A surface built from β-strands poses a mixed chemical problem: nonpolar side chains, charges and backbone hydrogen-bonding groups lie side by side, and a partner that covers one must accommodate its neighbours. Here the surface belongs to the divalent-cation tolerance protein CutA from Gimesia, and the binder is a nanobody. All structures and effects on binding are computational judgments drawn from a predicted interface, not measurements.

Target sequence: MSIITTGHIFLKRPYEVANATALKQVLQEQGGELHGSSDERYWELIKHQLIITIKVQPITELLDQCQTELSLLGLAPDDVPEVITVEGLMESIDLCQSITDQLASSLAGVTGGAEHCH

Starting nanobody: QVQLVETGGGLVQPGGSLRLSCTASGFTFSDYDMNWVRQAPGKGLEWLSGIYPLSGAAYYVDSVKGRFTISRDNAKNTLYLQMNSLQPDDTAVYFCARPKKPGLNRDPDDTYWGQGTQVTVSS

The two are predicted to dock like this:
Amino acid sequence: MSIITTGHIFLKRPYEVANATALKQVLQEQGGELHGSSDERYWELIKHQLIITIKVQPITELLDQCQTELSLLGLAPDDVPEVITVEGLMESIDLCQSITDQLASSLAGVTGGAEHCH
Amino acid sequence: QVQLVETGGGLVQPGGSLRLSCTASGFTFSDYDMNWVRQAPGKGLEWLSGIYPLSGAAYYVDSVKGRFTISRDNAKNTLYLQMNSLQPDDTAVYFCARPKKPGLNRDPDDTYWGQGTQVTVSS
């Protein structure tokens, strides 16, 4: 039983200025308190007393964690240079899922290639 | 080498207060979420509280909310736990903990541990 909820968004293009701008805008539009790292690859969002983290990492750092989802999506690791992980404690599952869905939708429109399960 | 050293434990009367400190070295302290975990005699690990590196936002288990306050001083590479209104049930060894990878993780095998500091609450 996990007390952590996690969503992944698989980017089919390298993470770069256009993706970073789109990601930041989705997070800013959530409301609440937003903190980002200087390289814009790590974010903490505080909303309704819930804490959500958003991380951008090469797929090579997450292969074990993502194997099942990649298989379900029919993706090979070579097709997915970067992964966005949206994560929080289980009490934040609805907010995590909402943010994951919004990021996946926004990044698919900007990059021409992002997928997530559900 | 990651090193975490807890200090500030001791014997205190019920209703008393203690402040625990954890001095960190061997890594960039400001990049990691940090946690306090305790182990009472004959019991398992209890993950009490954690603090996120950017916002300083914190979480607590219900048994310590309102009584304990986690904080960090990134300039001093130090994590703190202010413990107020201590009761005999708070008697435990208190550990400073850092996940091996950044992010939420409560796997003892993927955690760097301090040596712990004993807190005893007794009349």

Residues are numbered sequentially along each chain, not by an antibody scheme, and every mutation is in the binder. The starting design meets the target through its CDR2 and CDR3 loops.

## Positions 53 and 54

The first mutant has valine in place of Pro53 and proline in place of Leu54, both in CDR2. Pro53 rests on target Tyr42, while Leu54 covers target His35, Gly36, Ser37, Tyr42 and Glu44 and makes a backbone hydrogen bond to Glu44. Predicted affinity is far lower than that of the starting design. No reliable pose emerges, perhaps because proline at 54 lacks a backbone NH to donate, though the valine may share the blame.

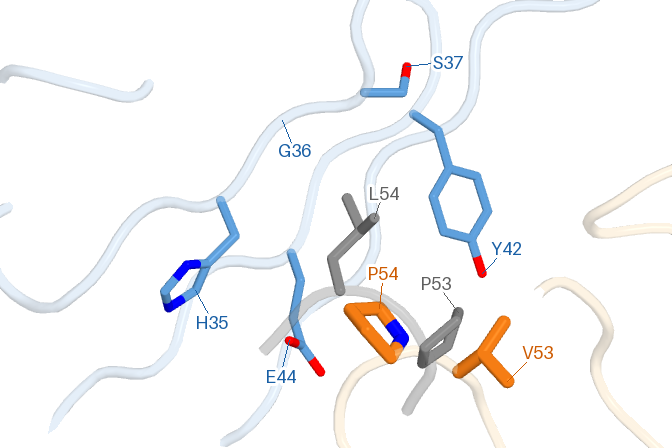
Valine at 53 and proline at 54, with old side chains gray, new ones orange, and target residues including His35, Tyr42 and Glu44 blue. In every panel, a dashed line is a polar contact in that particular model; a bond that most other predictions lack is treated as absent in the text.

## Position 104

CDR3 takes phenylalanine in place of Leu104, which lies against target Ile4, Gly88 and Leu89. The mutation is likely a wash and is not kept. The ring retains those contacts and adds target Glu87, suggesting room for a larger nonpolar group but no reward.

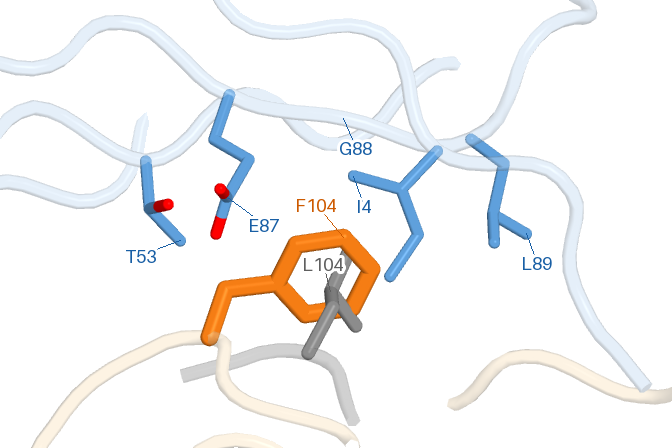
Phenylalanine at 104 with target Ile4, Glu87, Gly88 and Leu89.

## Positions 32 and 102

This mutant has phenylalanine in place of Tyr32, a CDR1 residue without lasting target contact, and arginine in place of Pro102, whose backbone hydrogen-bonds to target Lys55. Versus the starting design, it is predicted to be the stronger binder, and both mutations carry forward. Arg102 keeps the bond and also leans on target Tyr42. Since Phe32 remains unengaged, arginine is the likelier contributor, though neither is tested alone.

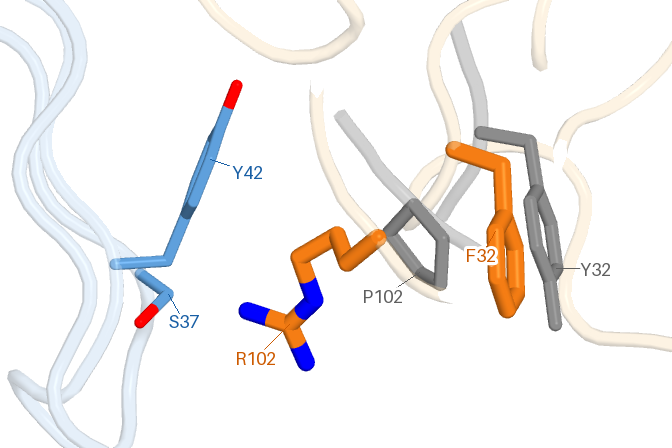
Arginine at 102 and phenylalanine at 32 with target Ser37 and Tyr42.

## Positions 52 and 102

Histidine in place of Tyr52, which contacts target Glu44, Ile51 and Thr53, accompanies tyrosine in place of Arg102, the partner of target Tyr42 and Lys55. The result is a weaker predicted binder than the best design so far. His52 loses target Thr53, and Tyr102 keeps its backbone bond but loses target Tyr42. Either loss could matter.

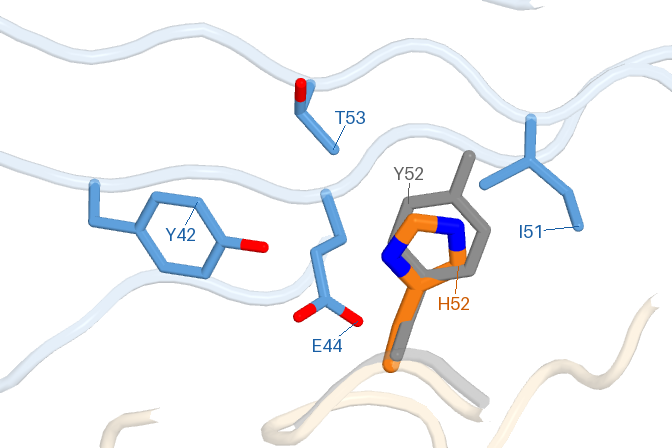
Histidine at 52 with target Tyr42, Glu44, Ile51 and Thr53.

## Position 52

Leucine goes in place of Tyr52, whose ring lies on target Glu44, Ile51 and Thr53. Predicted binding improves, and the leucine is kept. It gives up target Ile51, but binder Tyr59 takes over that contact, while binder Leu54 and Ala57 regain target Ser37 and Ile46, respectively. A compact aliphatic side chain may let the whole loop settle more closely.

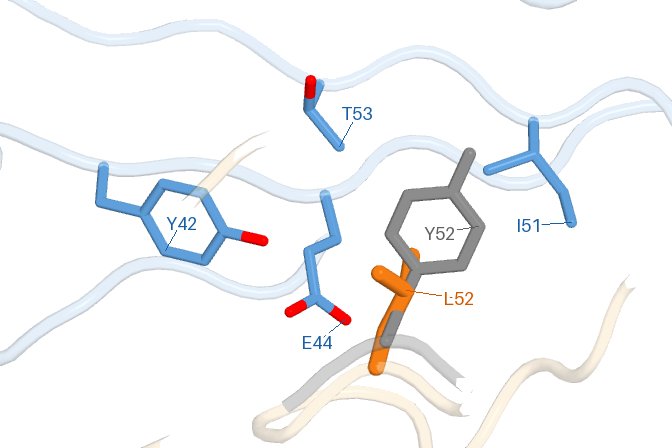
Leucine at 52 with target Tyr42, Glu44, Ile51 and Thr53.

## Positions 103 and 106

Next come aspartate in place of Gly103, which grazes target Tyr42, Thr53, Lys55 and Glu87, and valine in place of Arg106, which brushes target Met1. Computed affinity is lower than that of the best design so far. Asp103 sits near target Glu87, so repulsion between carboxylates is a plausible cause. Val106 finds no lasting partner, however, and CDR2 slips from target Ser37 and Ile46.

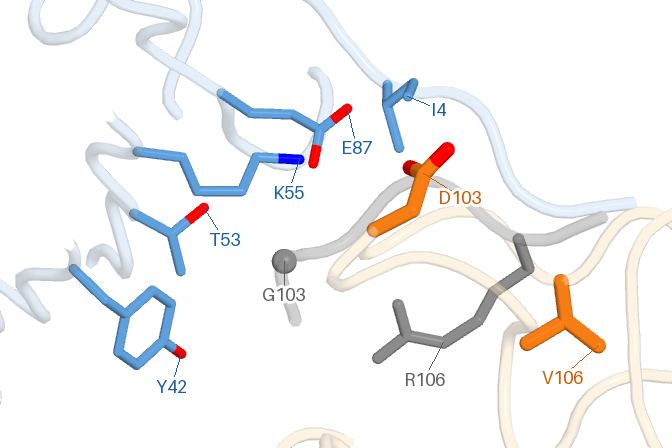
Aspartate at 103 and valine at 106 with target Thr53, Lys55 and Glu87.

## Positions 55 and 104

This mutant carries glutamine in place of Ser55 and glycine in place of Leu104. Ser55 touches target His35 and Ile46 and hydrogen-bonds to Glu44 through both backbone and side chain. Leu104 now rests on target Thr53, Glu87 and Gly88, with a backbone bond to Glu87. The pair is likely a large setback. With no trustworthy pose the cause is uncertain, but both a bonding hydroxyl and a nonpolar anchor are gone.

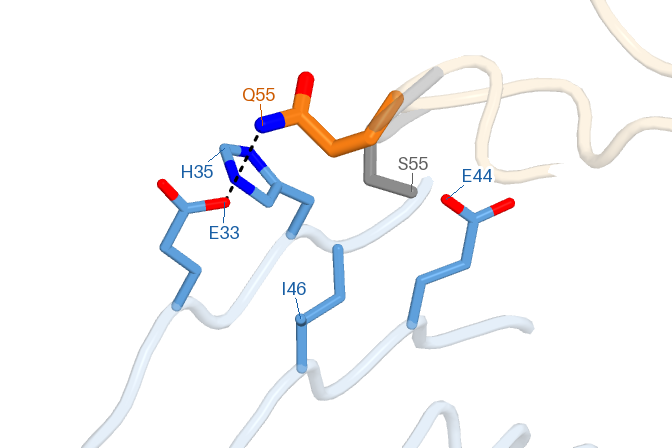
Glutamine at 55 with target Glu33, His35, Glu44 and Ile46.

## Position 101

Glutamine stands in place of Lys101, which only just reaches target Glu61. Versus the best design so far, the mutant is predicted to bind equally well and is not adopted. Gln101 hydrogen-bonds to target Gln57, perhaps trading one modest polar interaction for another.

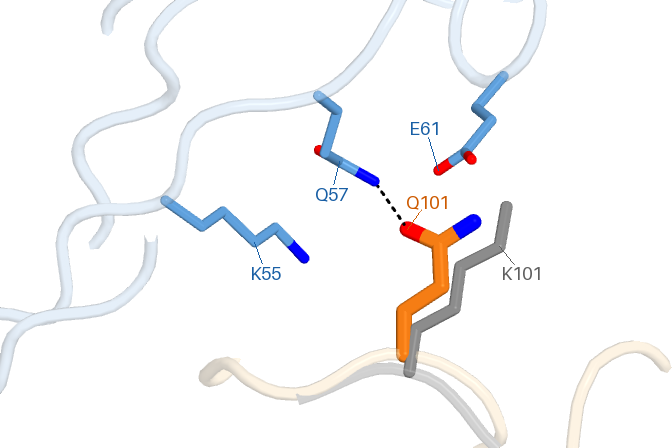
Glutamine at 101 with target Lys55, Gln57 and Glu61.

## Position 106

Lysine in place of Arg106 preserves the charge of a residue that skims target Met1. The mutant is a comparable binder in the model, and arginine stays. Lys106 makes no persistent contact, consistent with a peripheral position.

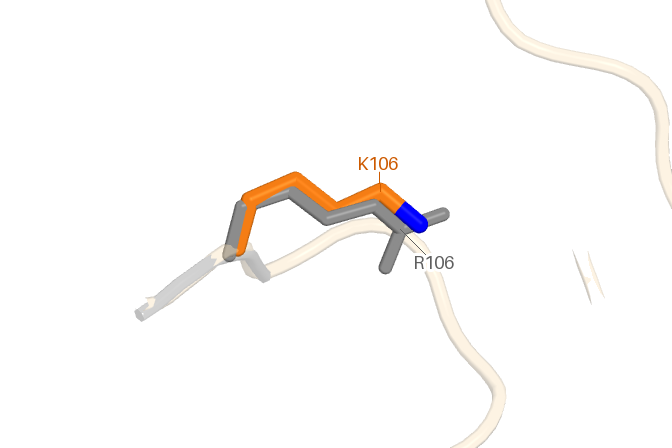
Lysine at 106, with no target residue near enough to draw.

## Position 100

Arginine goes in place of Lys100, which has no regular partner on the target. Predicted binding holds, and the design is left unchanged. Arg100 finds no partner either, so the interface presumably feels little difference.

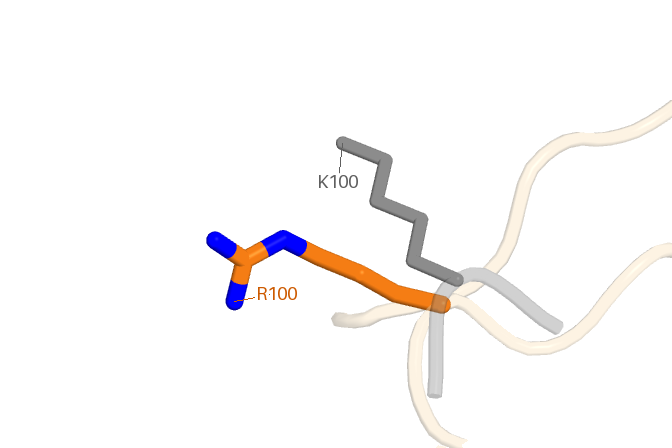
Arginine at 100, with no target residue within drawing range.

## Positions 102 and 103

Proline in place of Arg102 is paired with aspartate in place of Gly103. The arginine engages target Tyr42 and Lys55, and the glycine lightly touches both, along with target Thr53 and Glu87. Modelled affinity is lower than that of the best design so far. Pro102 keeps the backbone bond but loses target Tyr42, Asp103 presses on target Lys55, and binder Leu104 leaves target Gly88. Both mutants with Asp103 fare worse, hinting that glycine suits this spot, though each has a second mutation.

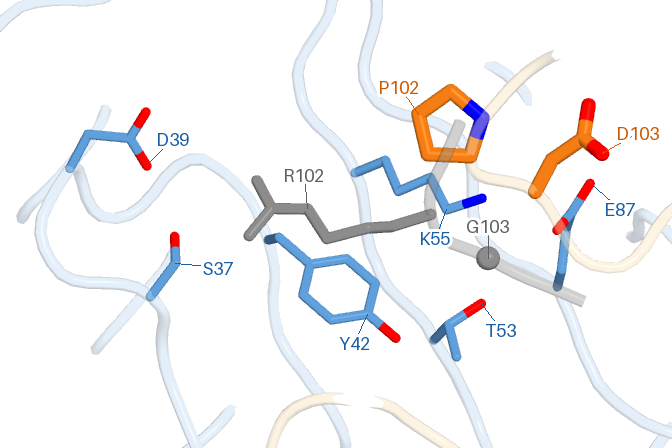
Proline at 102 and aspartate at 103 with target Tyr42, Lys55 and Glu87.

## Arginine at 53, threonine at 104

Arginine in place of Pro53, which grazes target Tyr42 and Glu44, comes with threonine in place of Leu104, which covers target Thr53, Glu87 and Gly88. The combination is likely a major setback. New hydrogen bonds do form, from the Arg53 backbone to target Glu44 and from Thr104 to target Lys55 and Glu87. They seem not to repay the costs: binder Asp33 approaches the like-charged target Glu44, and CDR2 loses contacts with target Ile46, Ile51 and Leu89.

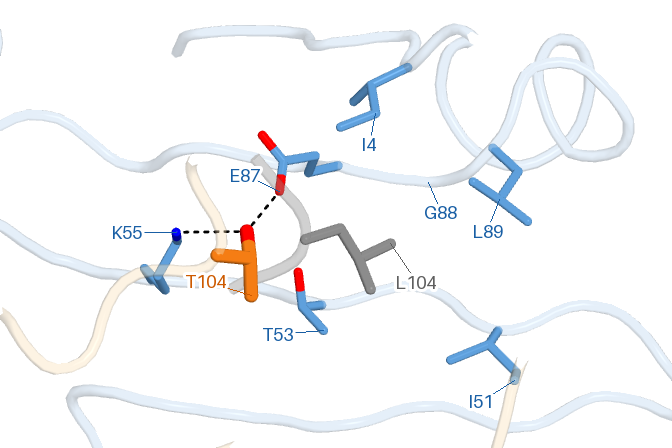
Threonine at 104 with target Thr53, Lys55, Glu87 and Gly88.

## Position 58

Isoleucine goes in place of Ala58, which is in glancing contact with target Ile51. Versus the best design so far, this is expected to be an equally good binder, and alanine stays. The contact remains marginal, so the added bulk apparently goes unused.

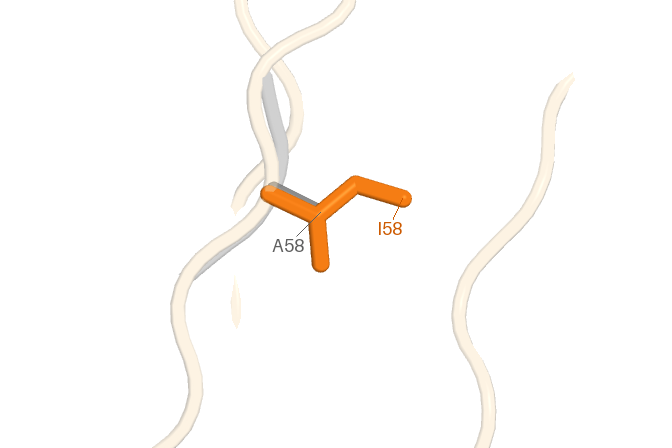
Isoleucine at 58, with no target residue close enough to show.

## Lysine at 104

This mutant has lysine in place of Leu104, which lies on target Thr53, Glu87 and Gly88. It is a far weaker predicted binder than the best design so far. Lys104 merely brushes target Lys55, Gln65 and Glu87, and the backbone bond to Glu87 disappears. This single mutation suggests that the spot needs nonpolar packing despite the nearby carboxylate.

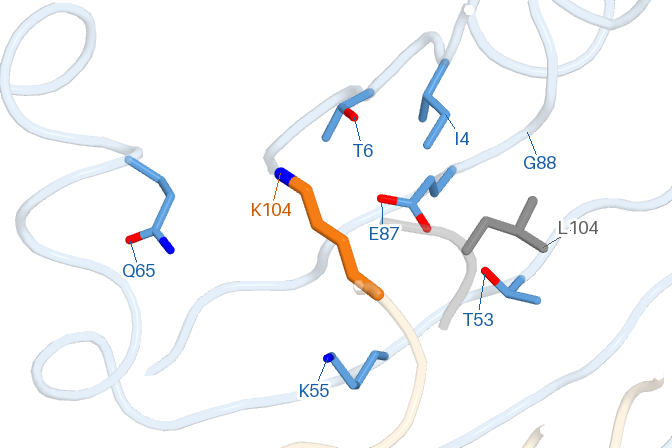
Lysine at 104 with target Lys55, Gln65 and Glu87.

## Glutamine at 53, arginine at 104

Glutamine in place of Pro53 alters the light contact with target Tyr42 and Glu44, and arginine in place of Leu104 alters the packing against target Thr53, Glu87 and Gly88. Predicted binding worsens sharply. Gln53 makes a backbone bond to target Glu44, Arg104 bonds to the backbone of target Ile51 and Glu87, and binder Arg102 gains a salt bridge to target Asp39. Losing the leucine probably outweighs these gains, and binder Asp33 again nears target Glu44.

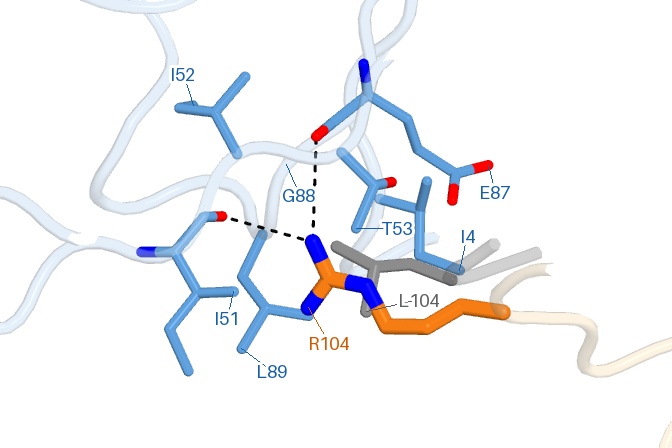
Arginine at 104 with target Ile51, Thr53, Glu87 and Gly88.

## Position 105

Serine stands in place of Asn105, whose backbone hydrogen-bonds to target Glu87. Computed affinity seems the same as that of the best design so far, so asparagine remains. Ser105 keeps that bond and adds another through its hydroxyl, which may only replace a bond to water.

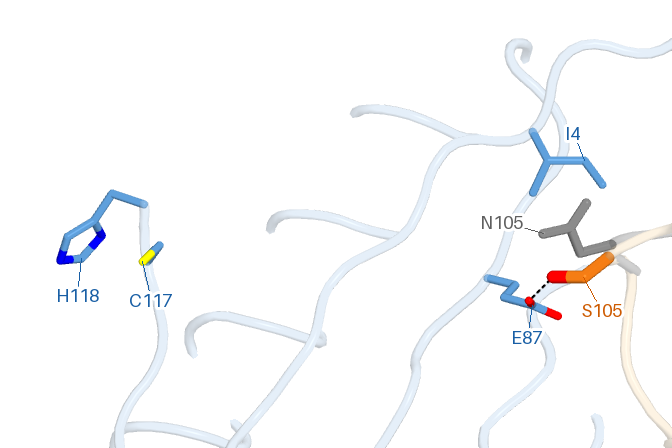
Serine at 105 with target Ile4 and Glu87.

## Positions 54 and 106

Tyrosine in place of Leu54, which spans target His35, Gly36, Ser37, Tyr42 and Glu44, accompanies phenylalanine in place of Arg106, at the fringe of target Met1. The pair is likely an improvement, and both are kept. Each new residue retains its predecessor's contacts, while binder Pro53 settles on target Glu44 and binder Leu104 on target Ile51. A broader ring at 54 may cover its patch better, but the contacts cannot apportion the credit.

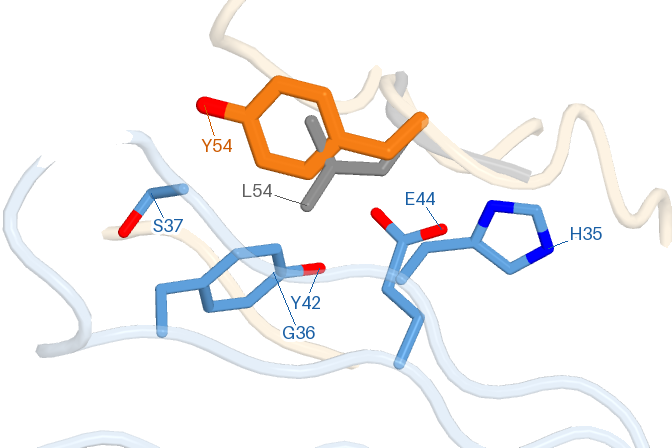
Tyrosine at 54 with target His35, Gly36, Ser37, Tyr42 and Glu44.

## Phenylalanine at 52, proline at 102

This mutant has phenylalanine in place of Leu52, which contacts target Glu44 and Thr53, and proline in place of Arg102, which engages target Tyr42 and Lys55. Versus the best design so far, it is predicted to be much the weaker binder. Phe52 adds target Ile51, but binder Tyr59 loses target Ile51 and Leu89, binder Ala57 loses target Ile46, and Pro102 loses target Tyr42. The ring may displace its neighbours, compounding the loss of arginine.

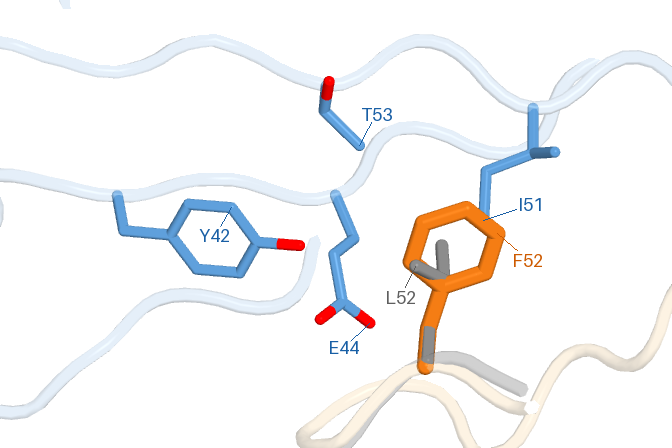
Phenylalanine at 52 with target Tyr42, Glu44, Ile51 and Thr53.

## The resulting design

The best design overall has phenylalanine in place of Tyr32, leucine in place of Tyr52, tyrosine in place of Leu54, arginine in place of Pro102 and phenylalanine in place of Arg106. Its interface is confidently modelled, and it is predicted to bind far better than the starting design.

Final sequence: QVQLVETGGGLVQPGGSLRLSCTASGFTFSDFDMNWVRQAPGKGLEWLSGILPYSGAAYYVDSVKGRFTISRDNAKNTLYLQMNSLQPDDTAVYFCARPKKRGLNFDPDDTYWGQGTQVTVSS

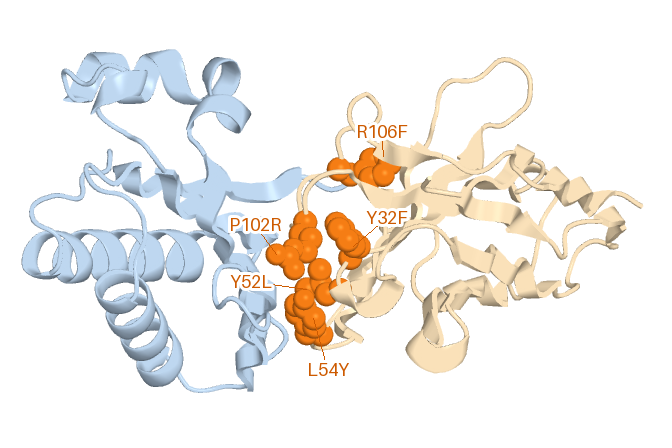
The final complex, with the target pale blue, the binder pale orange and the mutated side chains as orange spheres.

The predictions favor a binder that grips these strands with two loops, each combining packing with backbone hydrogen bonds. In CDR2 they favor leucine over a ring at 52, and a large residue at 54 across target His35, Gly36, Ser37 and Tyr42, with tyrosine doing best when paired with Phe106. Binder residues 54 and 55 bond to target Glu44, and binder Ala57 and Tyr59 cover target Ile46, Ile51 and Leu89. Binder Pro53 and Ser55 seem worth keeping, though neither is varied alone.

In CDR3 the clearest preference is for leucine or phenylalanine at 104. Paired mutations also point to glycine at 103 and arginine at 102, against target Tyr42, while the loop's backbone bonds to target Lys55 and Glu87. Binder positions 58, 100, 101, 105 and 106 tolerate the single mutations tried, without gain. The predictions disfavor proline at 54, a charged, polar or absent side chain at 104, acidic groups near target Glu44 or Glu87, and extra hydrogen bonds bought at the expense of nonpolar packing.